The target was ferredoxin.

Target sequence: MKVTLIPERCIACGLCQTYSDLFDYHDNGIVKFYQDDQLLAKEVESQPEILEAIKNCPTRALLKD

Starting antibody Fv, with VH and VL each numbered sequentially: VH: QVQLVQSGAEVKKPGSSVKVSCKASGGSISSNIVSWVRQAPGQGLEWMGWIRAKVGVTNYAQKFQGRVIITADESSNTAYMELNSLKSEDTAVYYCAKQTLVKTRDSGSVTPVWLGIWGQGTMVTVSS VL: DIVLTQTPLSLPVSLGDQASISCRSSQSVVHSSGINSLHWYLQKPGQSPKLLIYKDSNRFSGVPDRFSGSGSGTDFTLKISRVEAEDLGVYFCSQLDSALHITFGAGTKLELK

The two are predicted to dock like this:
């Protein structure tokens, strides 16, 4: 499954990290992938906690294909 | 260090409005989530709403929907909370609180904490 | 919306006592991720609340190690191993839900006997 970030939609709420360690934040609170400051799309195994993070993002800053 | 300084105490009549200000120093008000929380005398904390001004998003507690307006002015680095149609039950201390981003030393991960830094509070008294 | 139930509402202590404060959430976050997002605040007399413990068990900067937080499912506990005078005040737990609403517990007043 390919997960894509849309940082410009992010409100720095911090909810996605409560679901999955895949997600982290820049020093301004905007979403990024854990241990990667530059990557905007990542191929990962489909996991329930990642799907929940995407579903519950209030501004749709997290997408799956 | 980030500090939040709020406007002074106010005495208001029922049916009027109040607008409380919250000015940040040492950080940007518009770049982080700013929340408003009130505390009636002798009572607990009650969330009113928050703003993420940079992306133009607000959210209000249902109890205050239609009466509260939360705004921010980037040029003055100040957030505002306006509460309309005041009642005696609105007598409370009103706090602003700014999001803090806490970095763990072990992993370098960042944790947003929405109510990380609090203003000193503004007493609003509504009396007839 | 989440409901946070704190017990006790009042906790009389002597200096040097161990104190334990409970917070129970009406909704569990354990089912989805196992990550607890409960925060603890201390409001000393005449002051604003201040962050004490974030994300269940992490001490905020400057918080003494006599404070510890723990939690499982819907049940969370704040412990103070040796109460000092500066620890007196009202303790609140707080959660942010998936609708981005903030909920507080009613508070626990830590006070001298």
């Amino acid at each position: 499954m390919k997960v894509t970030l849309i940082p410009e939609r992010c409100i720095a709420c911090g909810l996605c990290q409560t679901y999955s360690d895949l997600f982290d934040y820049h020093d301004n609170g905007i979403v990024k992938f854990y241990q990667d400051d530059q990557l905007l799309a990542k191929e990962v195994e489909s996991q329930p906690e990642i799907l929940e993070a995407i579903k519950n993002c209030p501004t749709r800053a997290l997408l799956k294909d | 260090q980030v500090q939040l300084v709020q406007s002074g105490a106010e005495v208001k009549k029922p049916g009027s409005s109040v607008k409380v200000s919250c000015k940040a120093s040492g950080g940007s008000i518009s770049s982080n989530i700013v929340s408003w929380v009130r505390q009636a005398p002798g009572q607990g904390l009650e969330w009113m709403g928050w703003i993420r001004a940079k992306v133009g998003v607000t959210n209000y507690a249902q109890k205050f929907q239609g009466r509260v307006i939360i705004t921010a002015d980037e040029s003055s680095n100040t957030a505002y909370m306006e509460l309309n149609s005041l009642k005696s039950e609105d007598t409370a201390v009103y706090y602003c609180a700014k999001q803090t981003l806490v970095k763990t030393r072990d992993s370098g991960s960042v944790t947003p904490v929405w109510l990380g830094i609090w203003g000193q509070g503004t007493m609003v008294t509504v009396s007839s | 919306d989440i409901v946070l139930t704190q017990t006790p509402l009042s906790l009389p202590v002597s200096l040097g006592d161990q104190a334990s404060i409970s917070c129970r959430s009406s909704q569990s976050v354990v089912h989805s991720s196992g990550i607890n997002s409960l925060h603890w605040y201390l409001q000393k007399p005449g002051q604003s609340p201040k962050l004490l413990i974030y994300k269940d068990s992490n001490r905020f900067s400057g918080v003494p190690d006599r404070f510890s937080g723990s939690g499982s499912g819907t049940d969370f506990t704040l412990k103070i191993s040796r109460v000092e005078a500066e620890d007196l005040g009202v303790y609140f737990c707080s959660q942010l839900d998936s609708a981005l609403h903030i909920t507080f517990g009613a508070g626990t007043k830590l006070e001298l006997k």

All structures and binding effects described here are model predictions, and experiments might show something different.

Round 1 made the changes VH Lys103Ser/Ser109Asp in CDR-H3 of the starting design, the first parent. Lys103 had grazed the target's Asp27, and Ser109 its Gln17, Asp24 and Tyr34. Computed binding went down sharply, and the model could not place the antibody reliably. Losing a positive charge and adding a negative one probably suited this acidic surface poorly.

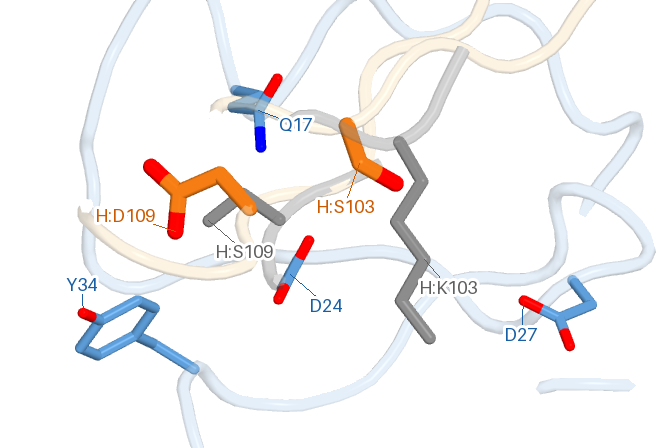
VH Lys103Ser/Ser109Asp near the target's Gln17, Asp24, Asp27 and Tyr34, with old side chains gray, new ones orange and target residues blue. These views use one predicted model apiece and draw its polar contacts as dashes; the text counts only contacts that most of the models share.

Round 2 tried VH Ile33Thr/Ser109Trp. Ile33, in CDR-H1, had lightly touched the target's Ile11, Ala12 and Cys13, while Ser109 lay near its Asp24. Again computed binding went far down, with no dependable structure. A rigid indole may have crowded the site, or threonine may have weakened a nonpolar contact.

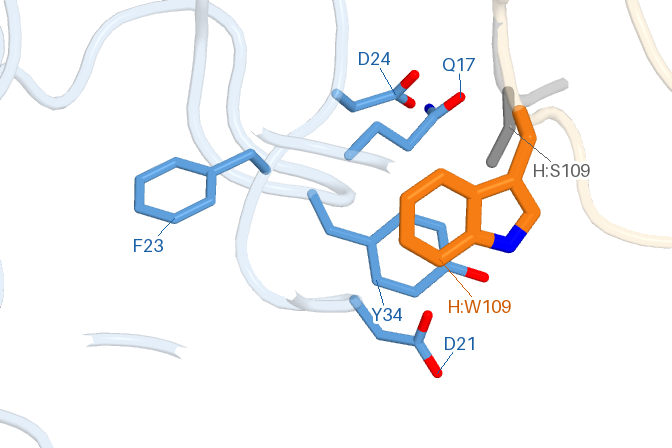
VH Ser109Trp beside the target's Gln17, Asp24 and Tyr34.

In round 3, VH Lys103Arg alone replaced the lysine that brushed the target's Asp27. Computed binding went down. The binding geometry was uncertain, so contacts could not explain why a swap that kept the charge did harm.

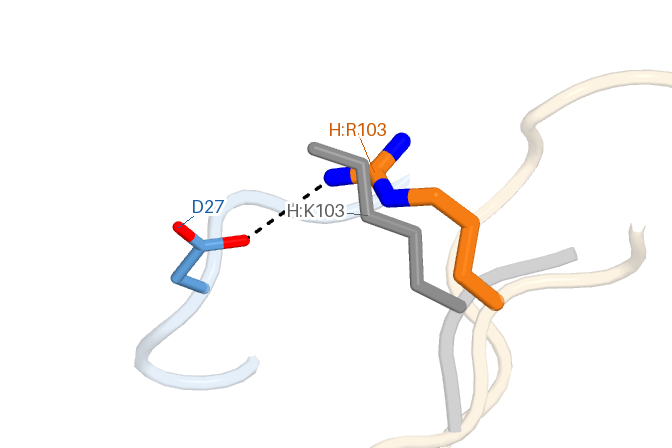
VH Lys103Arg and the target's Asp27.

Round 4 combined VH Leu101Phe/Pro112Ile with VL Gly34Ala. Leu101 had rested on the target's Asn28 and Gly29, and Pro112 on its Gly14 and Tyr25; VL Gly34 had no lasting contact. Computed binding went up by a large margin, making this the parent. Phe101 additionally reached the target's Asp27, Ile112 added its Ala12, Cys13 and Gly29, and Ala34 skimmed its Tyr19. The larger side chains likely covered the glycine-rich surface more fully, though the round did not separate their contributions.

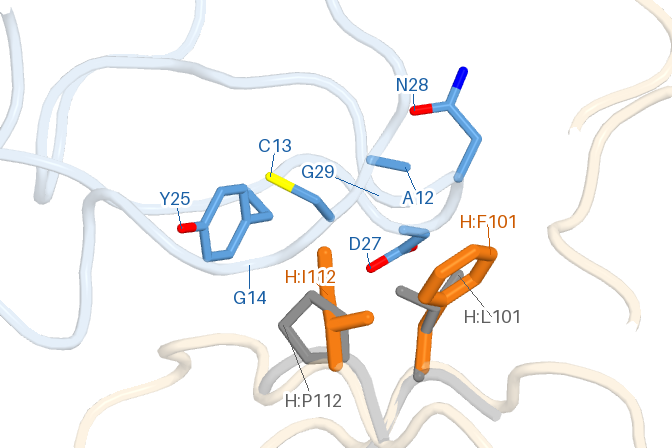
VH Leu101Phe/Pro112Ile against the target's Ala12, Cys13, Gly14, Tyr25 and Asp27 to Gly29.

Round 5 introduced VH Ser109Leu/Ile112Phe. In the new parent, Ser109 hydrogen-bonded to the target's Asp24, and Ile112 sat among its Ala12, Cys13, Gly14, Tyr25 and Gly29. The result was a steep drop in computed binding. No trustworthy complex emerged, but leucine could not have kept the hydrogen bond, and a phenyl ring may have been too broad for the space at 112.

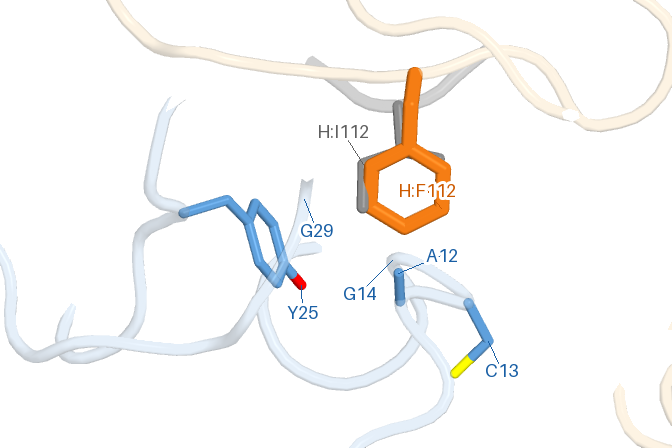
VH Ile112Phe among the target's Ala12, Cys13, Gly14, Tyr25 and Gly29.

Round 6 paired VH Ile112Tyr, at the same nonpolar contact, with VL Leu100Ile. This CDR-L3 leucine had lain against the target's Cys13, Leu15 and Pro58. Computed binding went down heavily, and the antibody's placement was again unresolved. A second aromatic at 112 strengthened the suspicion of crowding, although altered branching at VL 100 could also have mattered.

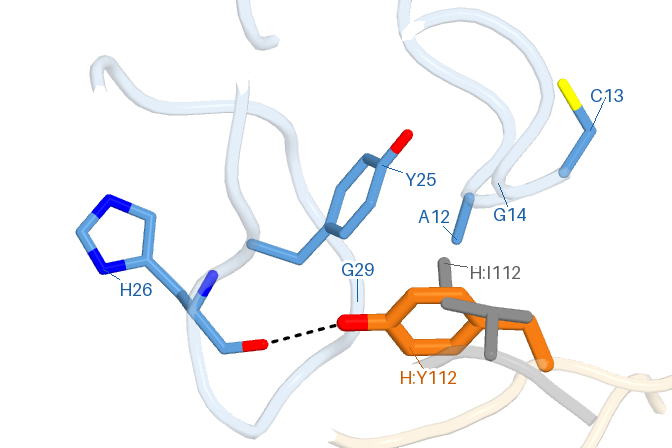
VH Ile112Tyr with the target's Ala12 to Gly14, Tyr25, His26 and Gly29.

For round 7, the single change was VH Val55His in CDR-H2, where valine only just reached the target's Ile11. Computed binding went up, and the histidine was carried forward. It made a glancing contact with the target's Glu8 instead. A polar ring might suit that acidic neighbor, but so faint a contact did not really explain the gain.

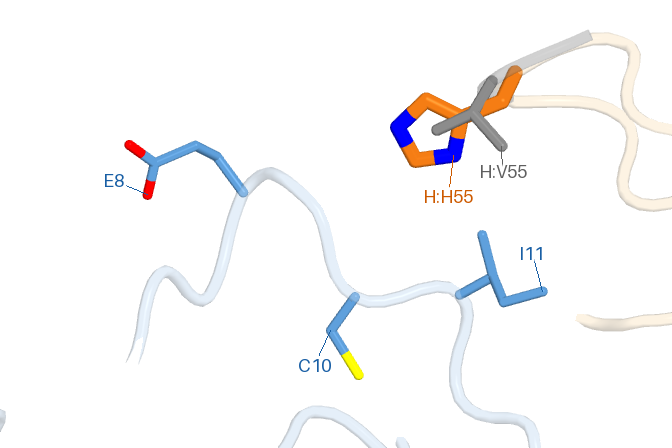
VH Val55His near the target's Glu8, Cys10 and Ile11.

Round 8 restored two starting residues with VH His55Val/Ile112Pro. His55 had been close to the target's Glu8, and Ile112 had spanned its Ala12 to Gly14, Tyr25 and Gly29. Computed binding went a long way down. Val55 settled on the target's Ile11, but Pro112 kept only Gly14 and Tyr25, and a salt bridge that VH Lys103 had formed with the target's Asp27 disappeared. Isoleucine may therefore have helped both to fill the site and to position the loop.

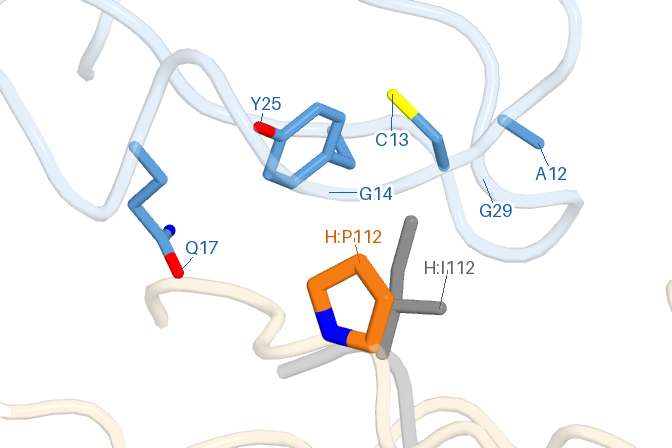
VH Ile112Pro beside the target's Ala12 to Gly14, Tyr25 and Gly29.

Round 9 tested VH Arg52Trp with VL Leu100Tyr. Arg52 had leaned on the target's Ile11 and hydrogen-bonded to its backbone, while Leu100 touched the target's Cys13 and Pro58. Computed binding went down substantially. Trp52 lay against the target's Cys10 and Ile11 without the hydrogen bond. Tyr100 kept leucine's contacts, adding the target's Leu15 and a hydrogen bond to its Asn56 backbone. The lost arginine bond was a plausible cause, though strain from either ring remained possible.

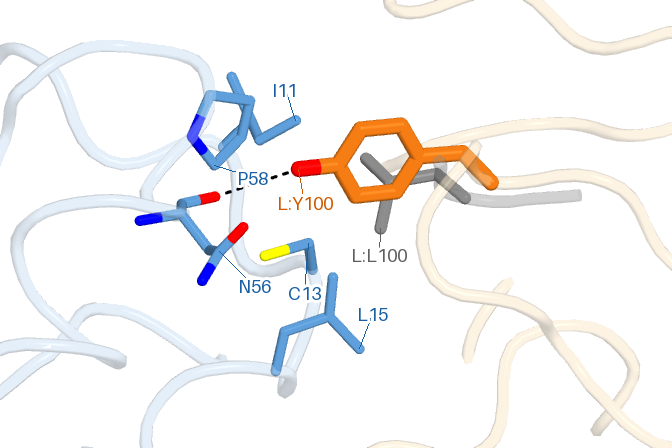
VL Leu100Tyr with the target's Cys13, Leu15, Asn56 and Pro58.

Round 10 placed threonine at two sites, VH Ser109Thr and VL Leu100Thr. The serine had bonded to the target's Asp24, and the leucine had covered its Cys13 and Pro58. A large fall in computed binding followed. Thr109 made no persistent contact despite keeping a hydroxyl, and Thr100 reached only Pro58. Threonine was probably too short and polar at VL 100, and its branch may have misdirected the hydroxyl at VH 109.

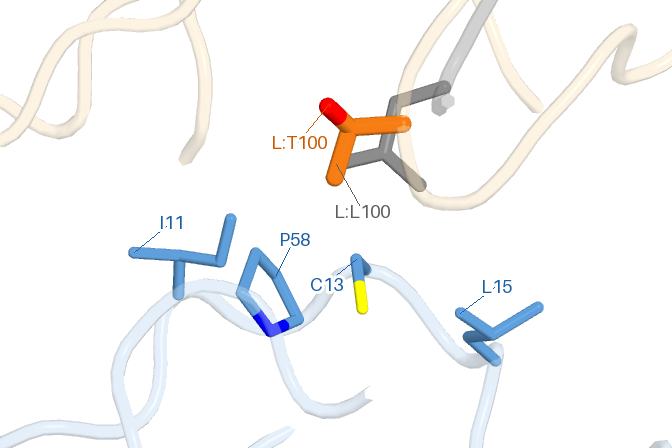
VL Leu100Thr near the target's Cys13, Leu15 and Pro58.

In round 11, VL Ser98Thr altered a CDR-L3 residue that skimmed the target's Leu15 and Tyr19. Computed binding stayed about level, and the parent was retained. Threonine added only a faint touch on the target's Asn56, suggesting that a methyl group mattered little at this edge.

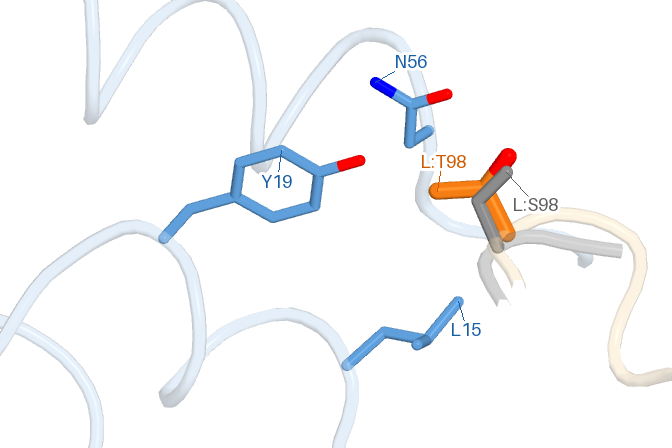
VL Ser98Thr beside the target's Leu15, Tyr19 and Asn56.

Round 12 joined VH Lys103Arg to VL Ser33Lys. Lys103 was salt-bridged to the target's Asp27, while Ser33, in CDR-L1, had no regular partner. Computed binding went up, and both changes entered the parent. Arg103 kept the bridge and Lys33 brushed the target's Thr18 and Tyr19, although VH Ser109 lost its bond to the target's Asp24. Because arginine alone had hurt in round 3, the gain may have come from the added VL charge or depended on the changes adopted since.

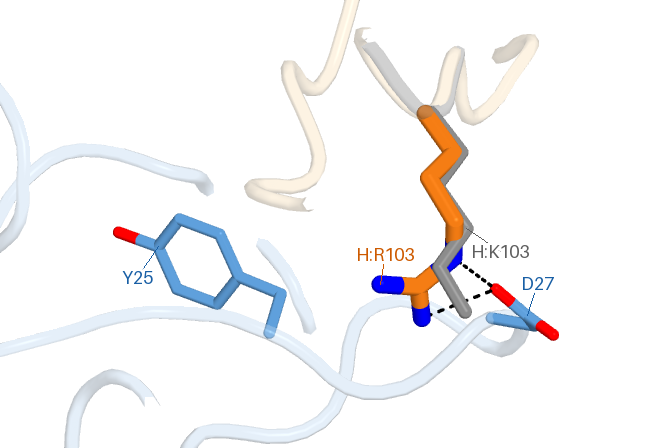
VH Lys103Arg with the target's Tyr25 and Asp27.

Round 13 made VH Phe101Leu/Val110Ala/Ile112Lys. Phe101 had covered the target's Asp27 to Gly29, and Ile112 the patch around its Gly14. Val110 had rested on the target's Tyr25, with backbone hydrogen bonds to its Gln17 and Asp24. Computed binding went down markedly. Ala110 preserved those contacts, but Leu101 held only Asp27 and Lys112 lost Cys13. New hydrogen bonds from VH Arg103 to the target's Tyr25 backbone and from VH Thr111 to its Gln17 did not compensate. Thinner packing and a charge in a largely nonpolar site were the likely costs.

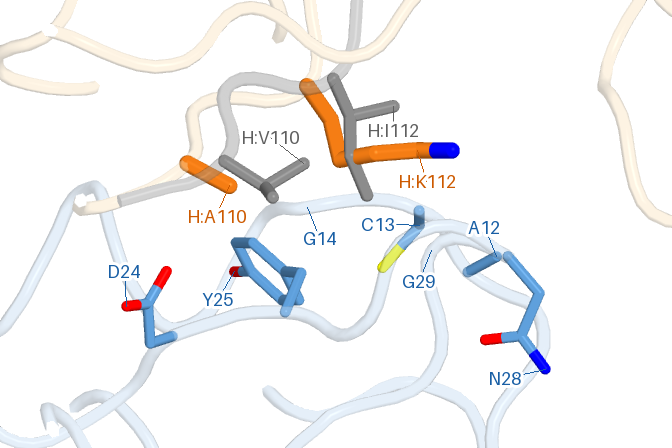
VH Val110Ala/Ile112Lys near the target's Ala12 to Gly14, Asp24, Tyr25 and Gly29.

Round 14 tried VH Ser107Asp with VL Ile35Ser. Ser107 had grazed the target's Tyr34, and Ile35 had no stable contact in this parent. Computed binding was essentially unmoved, so neither change was kept. Asp107 pressed against Tyr34 and hydrogen-bonded to it, while Ser35 stayed out of contact. The new bond may only have repaid the cost of bringing a carboxylate toward an acidic surface.

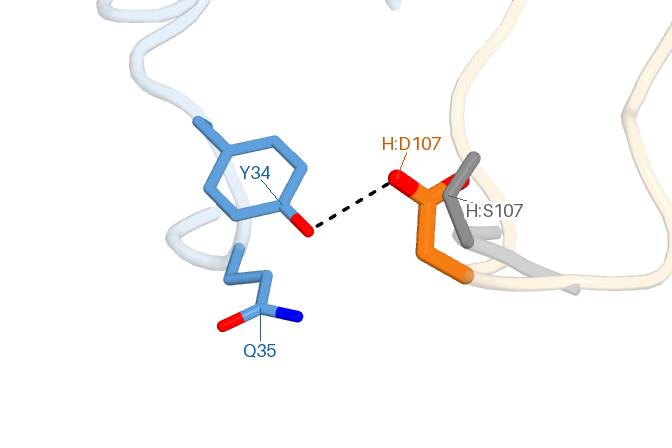
VH Ser107Asp beside the target's Tyr34 and Gln35.

Round 15 introduced VH Thr104Asp/Ser109Arg. Thr104 had no consistent contact, and Ser109 by now only brushed the target's Gln17, Asp24 and Tyr34. Computed binding went up, giving a new parent. Asp104 remained clear of the target, whereas Arg109 hydrogen-bonded to the backbone of its Asp21 and Phe23 and lay along its Asp21, Asp24 and Tyr34. Unlike the earlier replacements at 109, arginine offered a flexible, positive donor, which probably suited these acidic residues. It was never tested without Asp104.

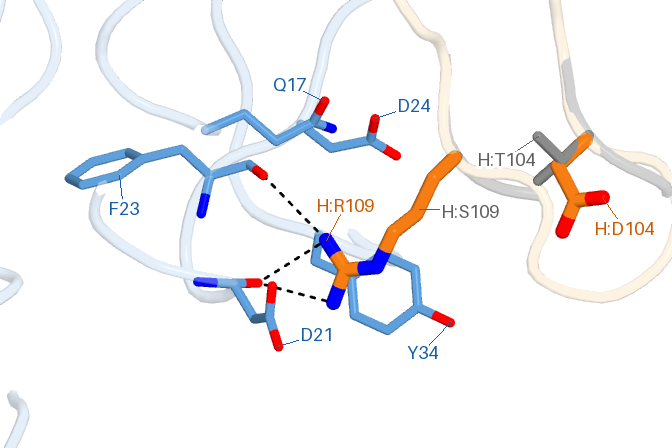
VH Thr104Asp/Ser109Arg with the target's Asp21, Phe23, Asp24 and Tyr34.

Round 16 made VH Phe101Tyr/Arg103Lys, where the phenyl ring covered the target's Asp27 to Gly29 and the arginine paired with its Asp27. There was no appreciable shift in computed binding, and the parent stood. Tyr101 kept the packing and added a hydrogen bond to the target's Asn28 backbone, while Lys103 kept the salt bridge. A ring and a positive charge seemed to matter more than their exact forms.

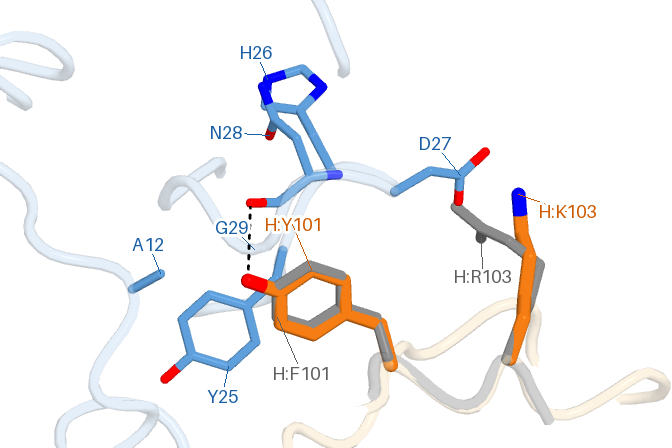
VH Phe101Tyr/Arg103Lys against the target's Asp27, Asn28 and Gly29.

The best design came from round 15 and carried VH Val55His/Leu101Phe/Lys103Arg/Thr104Asp/Ser109Arg/Pro112Ile and VL Ser33Lys/Gly34Ala. Its computed binding was far above the start's, and its interface was predicted with confidence.

Final sequence: VH: QVQLVQSGAEVKKPGSSVKVSCKASGGSISSNIVSWVRQAPGQGLEWMGWIRAKHGVTNYAQKFQGRVIITADESSNTAYMELNSLKSEDTAVYYCAKQTFVRDRDSGRVTIVWLGIWGQGTMVTVSS VL: DIVLTQTPLSLPVSLGDQASISCRSSQSVVHSKAINSLHWYLQKPGQSPKLLIYKDSNRFSGVPDRFSGSGSGTDFTLKISRVEAEDLGVYFCSQLDSALHITFGAGTKLELK

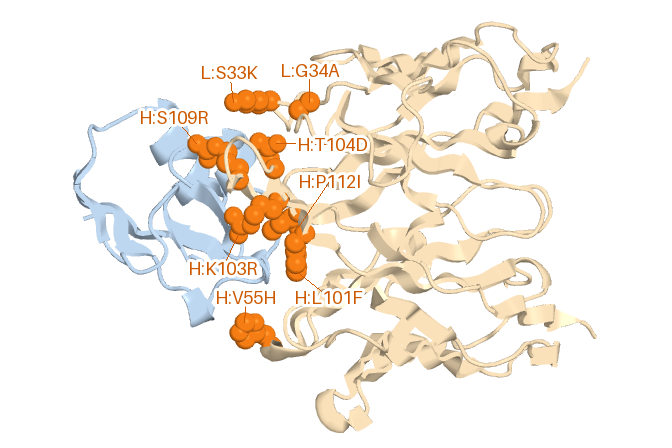
The whole final complex, with ferredoxin pale blue, the Fv pale orange and side chains that differ from the start as orange spheres.

For this ferredoxin, the predictions favor close nonpolar packing bordered by positive charge, mostly from CDR-H3. They favor isoleucine at VH 112 against the target's Ala12, Gly14, Tyr25 and Gly29, an aromatic ring at VH 101 over its Asp27 to Gly29, and leucine at VL 100 on its Cys13, Leu15 and Pro58. The target's acidic side suited arginine at VH 109, near Asp21 and Asp24, and arginine or lysine at VH 103, facing Asp27, once the loop's packing had improved. Histidine was preferred to valine at VH 55.

Hydrogen bonds involving backbone atoms also persisted from start to finish. VH Arg52, Gln99 and Trp114 bonded to the backbone of the target's Ile11, Ala12 and Cys13, respectively, and the VH Val110 backbone bonded to the target's Gln17 and Asp24.

The predictions argue against aromatics, proline or lysine at VH 112, against aspartate, tryptophan, leucine or threonine at VH 109, and against replacing VH Arg52 or VL Leu100, although each warning rests on combined changes. Extra contacts at the rim, as at VH 107 and VL 98, brought no clear gain in computed binding.